Target, ferrous iron transport protein A from Bacillaceae: MELTVGQRLKINRVEDGNRMLKRRLLDFGLIEGAVITIQQILPFGGPLILEYEGTTIGMRQSDIKILHMESI

Starting nanobody (VHH): EVQLLESGGGLVQPGGSLRLSCAASGRTFSISVIGWFRQAPGKGREFVATIFWSDGSTYYGDSVKGRFTISRDNSKNTAYLQMNSLRAEDTAVYYCAAPVVDGGDDVFVFRYGYWGQGTQVTVSS

This is the structural model for those sequences.
């Protein structure tokens, strides 16, 4: 899935497989039904900056793929 | 708990320079990343720059790349934002931010939850 700054995405499913990553996303509320906004995509292997319910979250761009999401 | 205090803001002419400081206190051993954000009147917060404590990696927003440099001094628990070639569109309140939850070595997901009170930067002729 190609990401674009400003894109709003709804999380449909979170993959099993990386328990620590999944647990951390759960702790932040990034679960099925959550809506996020892409705030910044940093080049050269930089983090993805996203917004969720007024909070700002950074993560590796490669890690976003455990979130199965649809554009809304 | 972590407290962050920004300083170094002020009024500067276009083309000028300023250096902002973000001093961290409290549980600073848990800080794994420091970010700078800015907010102009009537706009949302914009990512400016971030530095990772572990390897010193730096990343910049497109609007400031090549003009701003983020750095750190671990002995003082302080991050710096050197701002050169300032433009009117750089006018904003600048905030530094740090993670609320200490990230594990293998998991790189964090929330910017500790924020300073901000320092005003005004670029005006």
């Amino acid at each position: 899935m190609e990401l674009t700054v400003g894109q709003r995405l709804k999380i449909n499913r979170v993959e099993d497989g990386n328990r620590m990553l999944k647990r951390r996303l759960l702790d932040f509320g990034l679960i099925e039904g959550a809506v996020i906004t892409i705030q910044q995509i940093l080049p050269f292997g930089g983090p993805l900056i996203l917004e969720y319910e007024g909070t700002t979250i950074g993560m590796r761009q490669s890690d976003i793929k455990i979130l199965h999401m649809e554009s809304i | 708990e972590v407290q962050l205090l920004e300083s170094g803001g002020g009024l500067v002419q276009p083309g000028g320079s300023l250096r902002l400081s973000c001093a961290a206190s409290g549980r600073t051993f848990s800080i794994s990343v420091i970010g700078w954000f800015r907010q102009a009147p009537g706009k949302g917060r914009e990512f400016v720059a971030t530095i990772f404590w572990s390897d010193g990696s730096t990343y910049y927003g497109d609007s400031v790349k090549g003009r701003f440099t983020i750095s750190r001094d671990n002995s003082k628990n302080t991050a710096y934002l050197q701002m050169n070639s300032l433009r009117a569109e750089d006018t904003a309140v600048y905030y530094c931010a740090a993670p609320v939850v200490d990230g594990g070595d293998d998991v790189f997901v964090f929330r910017y939850g500790y924020w300073g009170q901000g320092t005003q930067v005004t670029v005006s002729s």

The site is a target strand, Thr55 to Met59, flanked by a helix bearing Leu21, Arg24 and Phe28 and a turn between Leu42 and Pro47. In the binder's CDR3, Phe108, Phe110 and Tyr112 pair backbone to backbone with target Arg60, Gly58 and Thr56, while Val109 meets the helix. CDR2 covers the turn, with framework contacts alongside. Numbering is sequential along each chain, not an antibody scheme. All structures and binding effects here are computed, not measured, and may be mistaken.

## Step 1: positions 103, 109, 110

Swapping glycine 103 to arginine, valine 109 to arginine and phenylalanine 110 to tyrosine is predicted to be far worse than the reference (the best design so far, initially the start). No reliable pose emerges. Val109 sits among target Leu21, Arg24, Leu25, Phe28 and Met59, a largely hydrophobic patch that probably suits a long, positive side chain poorly.

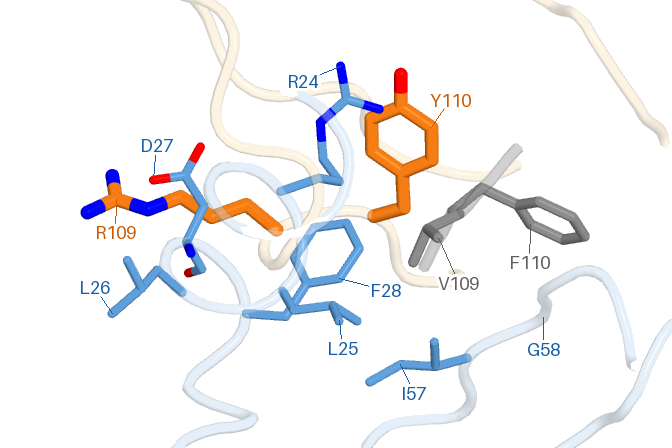
Valine 109 to arginine and phenylalanine 110 to tyrosine, overlaid on the earlier pose near target Arg24, Phe28 and Gly58, with old side chains gray, new ones orange and target residues blue. Only one of the repeated predictions is pictured each time, with dashes for its possible hydrogen bonds; the discussion ignores those that don't recur across predictions.

## Step 2: positions 59, 103, 108

For tyrosine 59 to methionine, glycine 103 to asparagine and phenylalanine 108 to histidine, the predicted consequence for complex formation is a loss. The binder's placement becomes uncertain. Removing the Tyr59 ring from target Leu42, Gly46 and Pro47 may contribute, since flexible methionine offers no flat face.

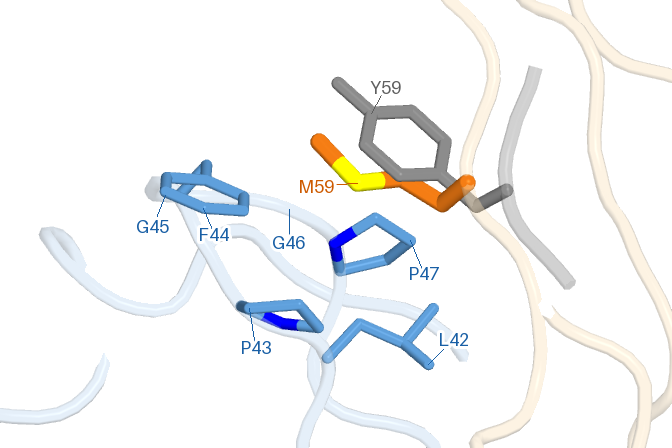
Tyrosine 59 to methionine, beside target Leu42 through Pro47.

## Step 3: positions 108, 110, 112

The binder with phenylalanine 108 to serine, phenylalanine 110 to tyrosine and tyrosine 112 to phenylalanine is predicted to outbind the reference by a wide margin. All three swaps carry forward.

The backbone pairing survives, and the rings at 110 and 112 still lie against target Gly58 and Thr56. Position 108 stops packing against target Arg60, which gains a salt bridge to binder Asp106, perhaps because serine leaves room. Binder Phe47 adds contacts with target Gln39 and Ile49, while binder Val101 and Val107 lose some helix contacts. No single swap can take the credit.

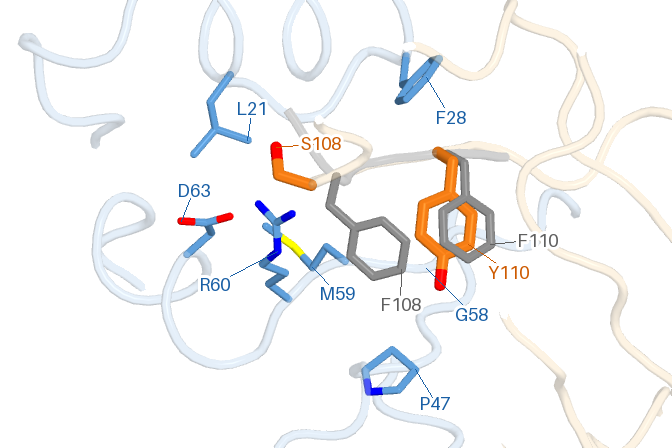
Phenylalanine 110 to tyrosine and phenylalanine 108 to serine, near target Gly58, Arg60 and Asp63.

## Step 4: positions 29, 52, 107

Against the reference, phenylalanine 29 to serine, phenylalanine 52 to tyrosine and valine 107 to glycine are computed to be worse. Their own contacts explain little: 29 has no stable contact, 52 stays on target Pro47, and 107 still grazes target Arg60. Binder Asp102 now approaches target Asp27, a possible source of repulsion.

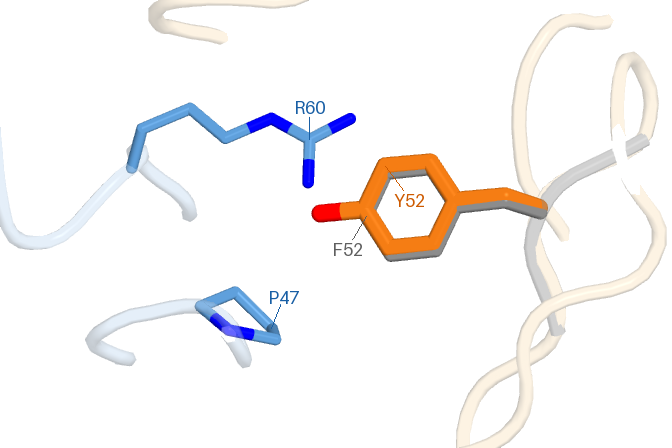
Phenylalanine 52 to tyrosine, with target Pro47 and Arg60.

## Step 5: positions 59, 101, 110

Tyrosine 59 to asparagine, valine 101 to alanine and tyrosine 110 to phenylalanine bring a large predicted loss in binding, with no dependable pose. Val101 only brushes target Arg24, whereas Tyr59 covers much of the turn, making its replacement a likelier cause. Losing the hydroxyl at 110 may also matter.

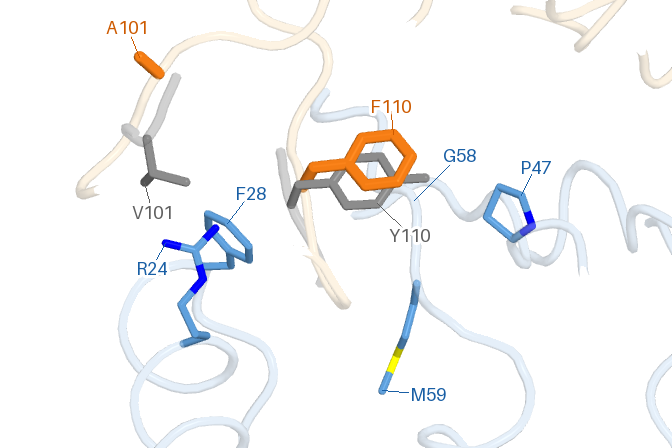
Tyrosine 110 to phenylalanine and valine 101 to alanine, near target Arg24, Phe28 and Gly58.

## Step 6: positions 107, 109

The binder with valine 107 to asparagine and valine 109 to glycine is expected to underperform the reference badly. Position 107 remains peripheral. Gly109 gains a backbone hydrogen bond to target Gly58 but gives up valine's packing, and binder Ser108 loses its bond to target Arg60. The emptied hydrophobic patch is the probable cost.

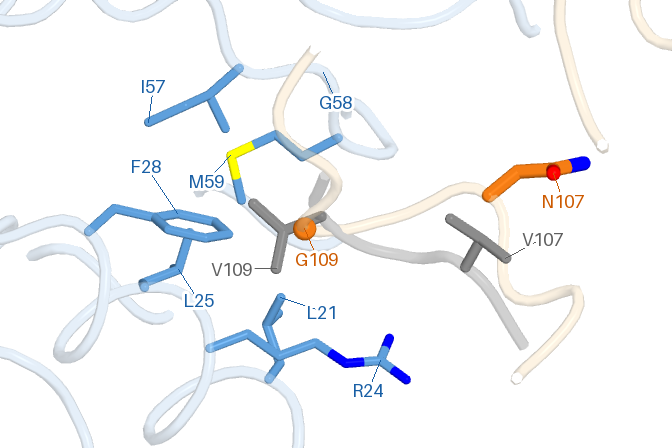
Valine 109 to glycine and valine 107 to asparagine, by target Leu21, Arg24, Phe28 and Met59.

## Step 7: positions 52, 59, 110

Swapping phenylalanine 52 to histidine, tyrosine 59 to valine and tyrosine 110 to leucine is modelled as far worse, leaving the pose unresolved. The original rings rest on target Pro47, the surrounding turn and Gly58. Proline and exposed glycine backbone suit broad aromatic faces, so smaller replacements may cover them poorly.

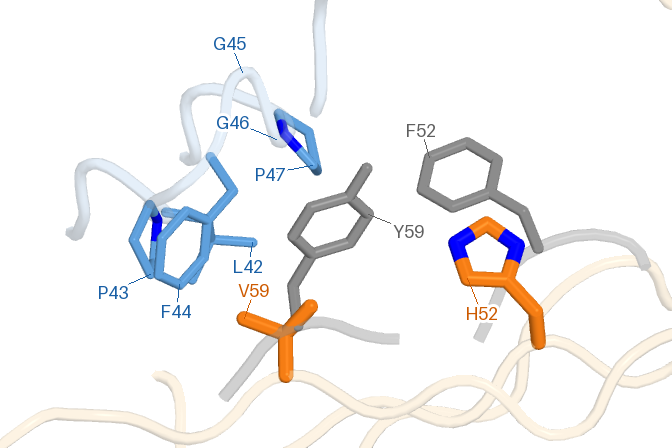
Tyrosine 59 to valine and phenylalanine 52 to histidine, along target Leu42 through Pro47.

## Step 8: position 110

Tyrosine 110 to glycine alone causes a large predicted loss in complex formation. The binder cannot be placed reliably. Glycine could still hydrogen bond to target Gly58, so the likely causes are the missing ring and a floppier strand.

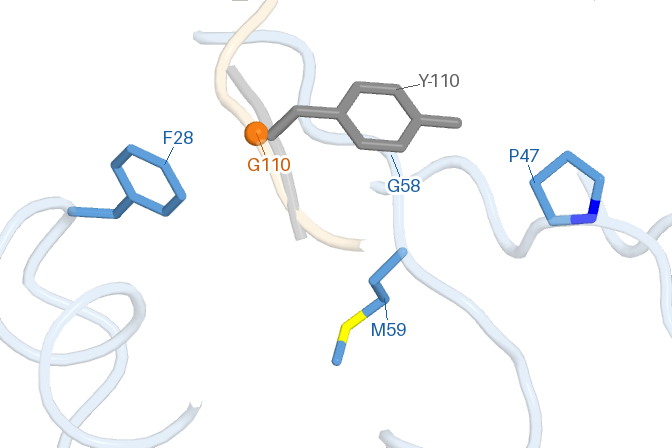
Tyrosine 110 to glycine, near target Pro47, Gly58 and Met59.

## Step 9: positions 59, 101, 102

The binder with tyrosine 59 to serine, valine 101 to isoleucine and aspartate 102 to asparagine is predicted to fall far short of the reference, without a settled pose. Val101 and Asp102 only skim target Arg24, so suspicion again falls on uncovering the target turn at position 59.

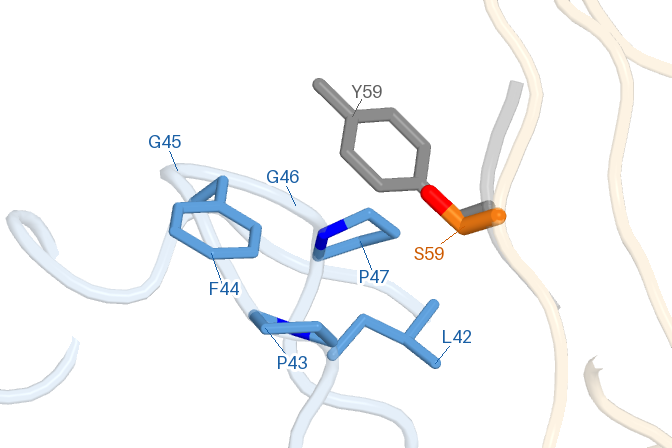
Tyrosine 59 to serine, beside target Leu42, Gly45, Gly46 and Pro47.

## Step 10: positions 108, 111

Against the reference, serine 108 to lysine and arginine 111 to tyrosine are computed to be far worse, with no trustworthy placement. Lysine would put positive charge near target Arg60, while tyrosine may disturb the fit of Arg111 against target Phe28, Thr55 and Ile57. Either could be responsible.

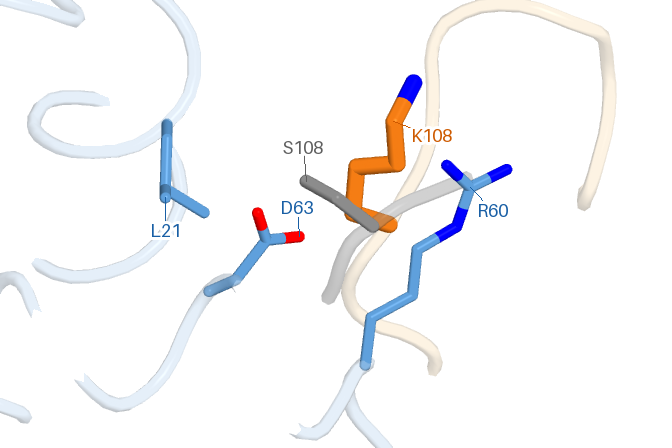
Serine 108 to lysine, with target Leu21, Arg60 and Asp63.

## Step 11: positions 52, 113

For phenylalanine 52 to tyrosine and glycine 113 to aspartate, the predicted consequence is a gain, and both enter the reference. Tyr52 keeps the contact with target Pro47, position 113 still has no lasting contact, and binder Ser108 gains a hydrogen bond to target Asp63. Tyr52 also appears in the losing step 4, so its own contribution is unclear.

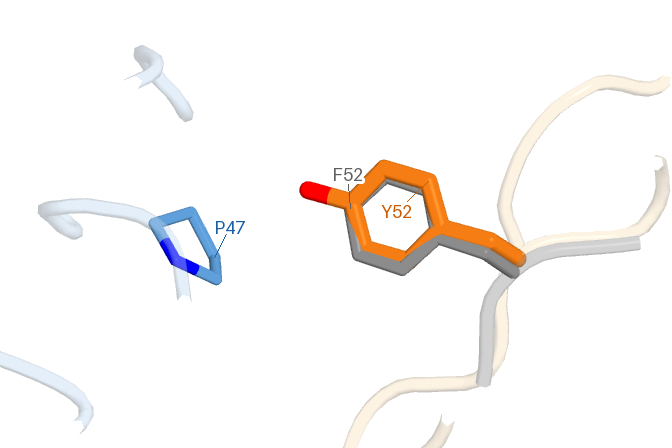
Phenylalanine 52 to tyrosine, beside target Pro47.

## Step 12: position 110

The binder with tyrosine 110 to leucine is expected to underperform the reference greatly, and its pose is uncertain. Hydrophobicity alone seems insufficient over target Gly58, where branched leucine probably cannot lie as flat as a ring.

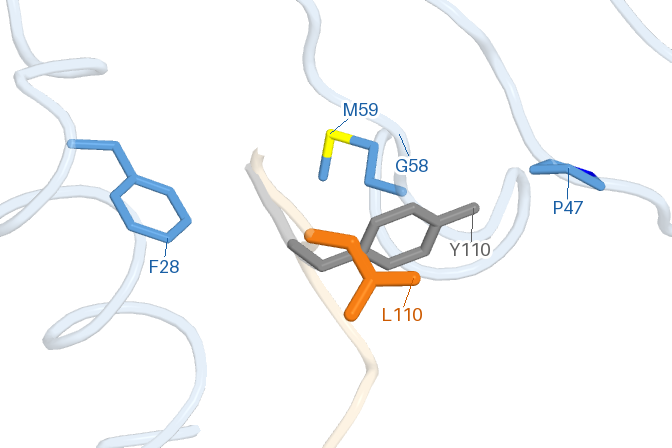
Tyrosine 110 to leucine, near target Phe28, Pro47 and Gly58.

## Step 13: positions 109, 112

Swapping valine 109 to serine and phenylalanine 112 to tryptophan is modelled as far worse, with no convincing pose. Small, polar serine probably fills valine's hydrophobic patch poorly, and tryptophan may be too bulky over target Thr56. The effects cannot be separated.

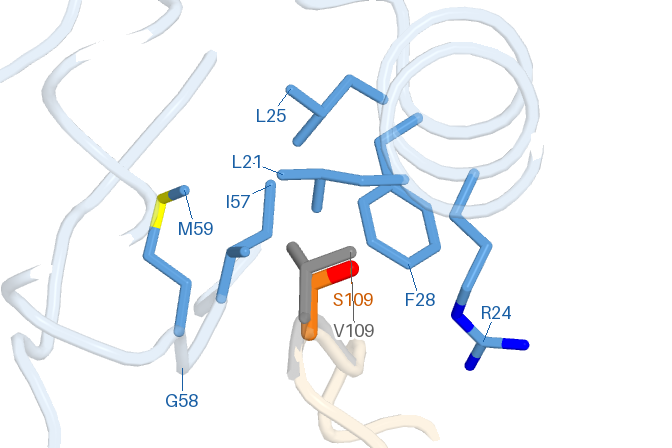
Valine 109 to serine, among target Leu21, Leu25, Phe28 and Met59.

## Step 14: positions 52, 110

Tyrosine 52 to phenylalanine and tyrosine 110 to aspartate bring a large predicted loss and an undetermined pose. Earlier references accommodate Phe52 on target Pro47, which points to Asp110: it replaces the ring over target Gly58 with a charge that is costly to bury.

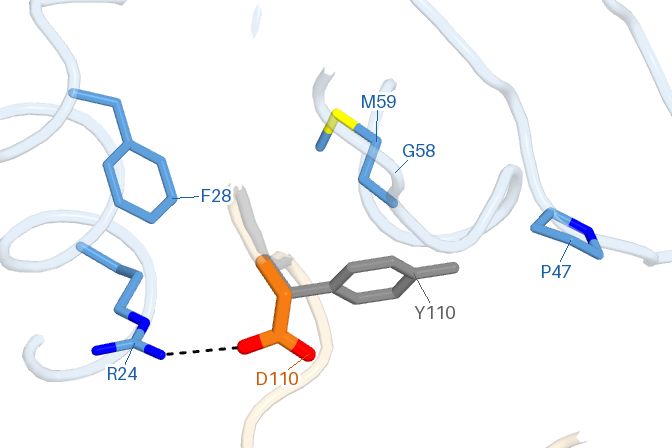
Tyrosine 110 to aspartate, near target Arg24, Pro47 and Gly58.

## Step 15: positions 59, 102, 112

The binder with tyrosine 59 to threonine, aspartate 102 to glutamate and phenylalanine 112 to tryptophan is predicted to trail far behind the reference, with no reliable placement. Asp102 hardly reaches target Arg24, so lost coverage of the turn or crowding at target Thr56 seems the likelier cause.

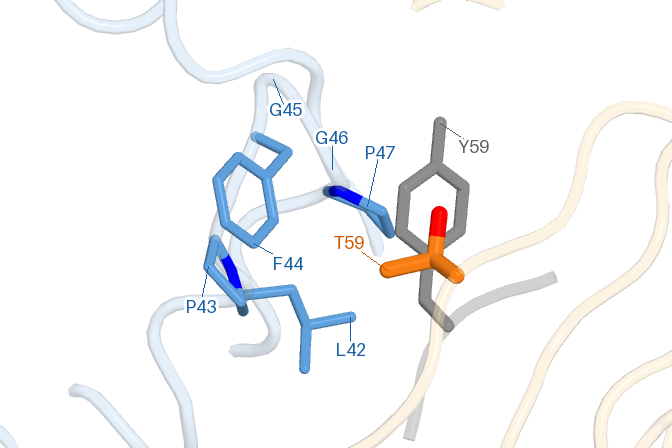
Tyrosine 59 to threonine, along target Leu42 through Pro47.

## Step 16: position 99

Against the reference, proline 99 to alanine is computed to be better, and it carries forward. Neither residue makes stable target contact. However, binder Tyr59 gains a hydrogen bond to the backbone of target Gly45, and the backbone of binder Asp102 gains one to target Arg24. Releasing proline's constraint may let CDR3 and its neighbors settle more favorably.

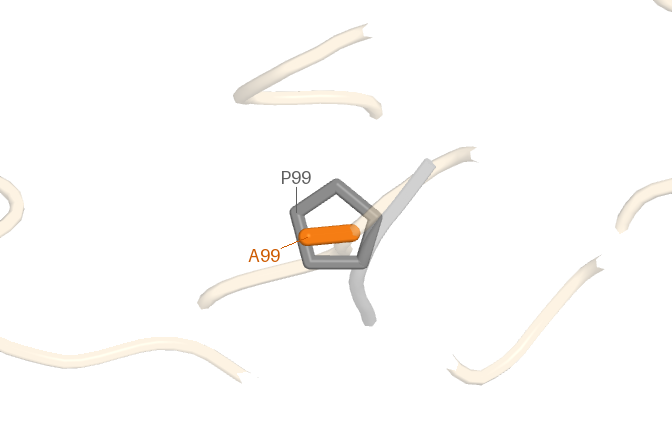
Proline 99 to alanine, with no target residue near enough to draw.

## Step 17: position 109

Valine 109 to glutamate brings a large predicted loss in complex formation. Glu109 keeps contact with target Leu21 and forms a salt bridge to target Arg60, but leaves target Arg24, Phe28 and Met59 and approaches the like-charged target Asp63. Binder Phe47 and Asp102 also lose backbone hydrogen bonds. The salt bridge apparently cannot repay these costs.

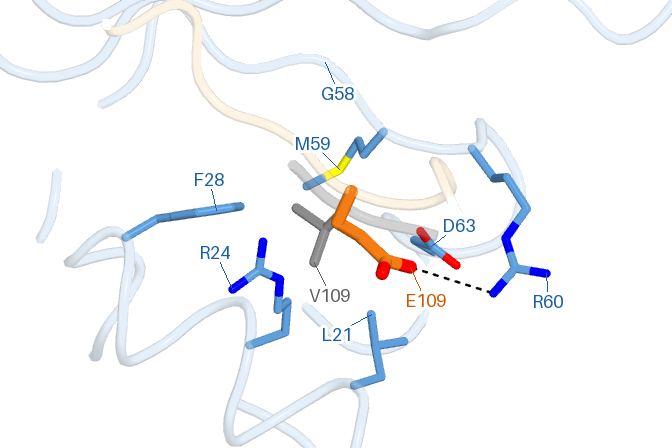
Valine 109 to glutamate, with target Leu21, Phe28, Arg60 and Asp63.

## The resulting design and the target's preferences

The best design, from step 16, is predicted to bind far better than the start: EVQLLESGGGLVQPGGSLRLSCAASGRTFSISVIGWFRQAPGKGREFVATIYWSDGSTYYGDSVKGRFTISRDNSKNTAYLQMNSLRAEDTAVYYCAAAVVDGGDDVSVYRFDYWGQGTQVTVSS

It carries Tyr52, Ala99, Ser108, Tyr110, Phe112 and Asp113.

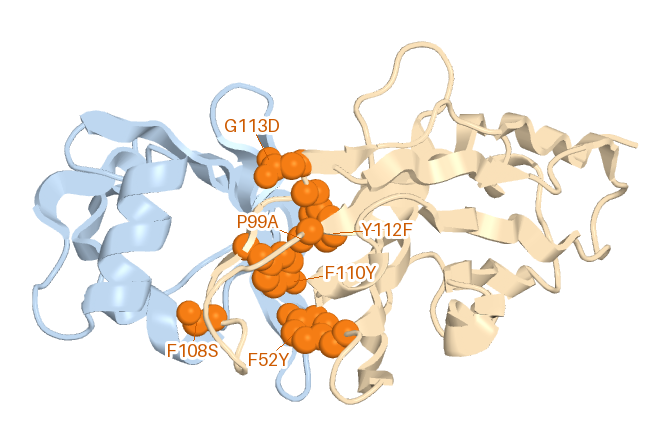
The final complex, with the target pale blue, the binder pale orange and side chains changed from the start as orange spheres.

The predictions favor a CDR3 strand whose positions 108, 110 and 112 pair with the backbone of target Arg60, Gly58 and Thr56. Single swaps give the clearest evidence: hydrophobic valine over glutamate at 109, an aromatic ring at 110, and alanine over proline at 99.

Combined swaps suggest, less firmly, a small serine at 108, arginine at 111, phenylalanine at 112, and aromatic rings at 52 and 59 over the target turn. Binder framework residues Phe37, Arg45 and Phe47 complete the interface but remain untested.

The predictions disfavor charge or lost hydrophobic bulk at 109 and removal of the ring at 110. Every design that replaces Tyr59, or carries Lys108, Tyr111 or Trp112, also fares worse, though always alongside other swaps.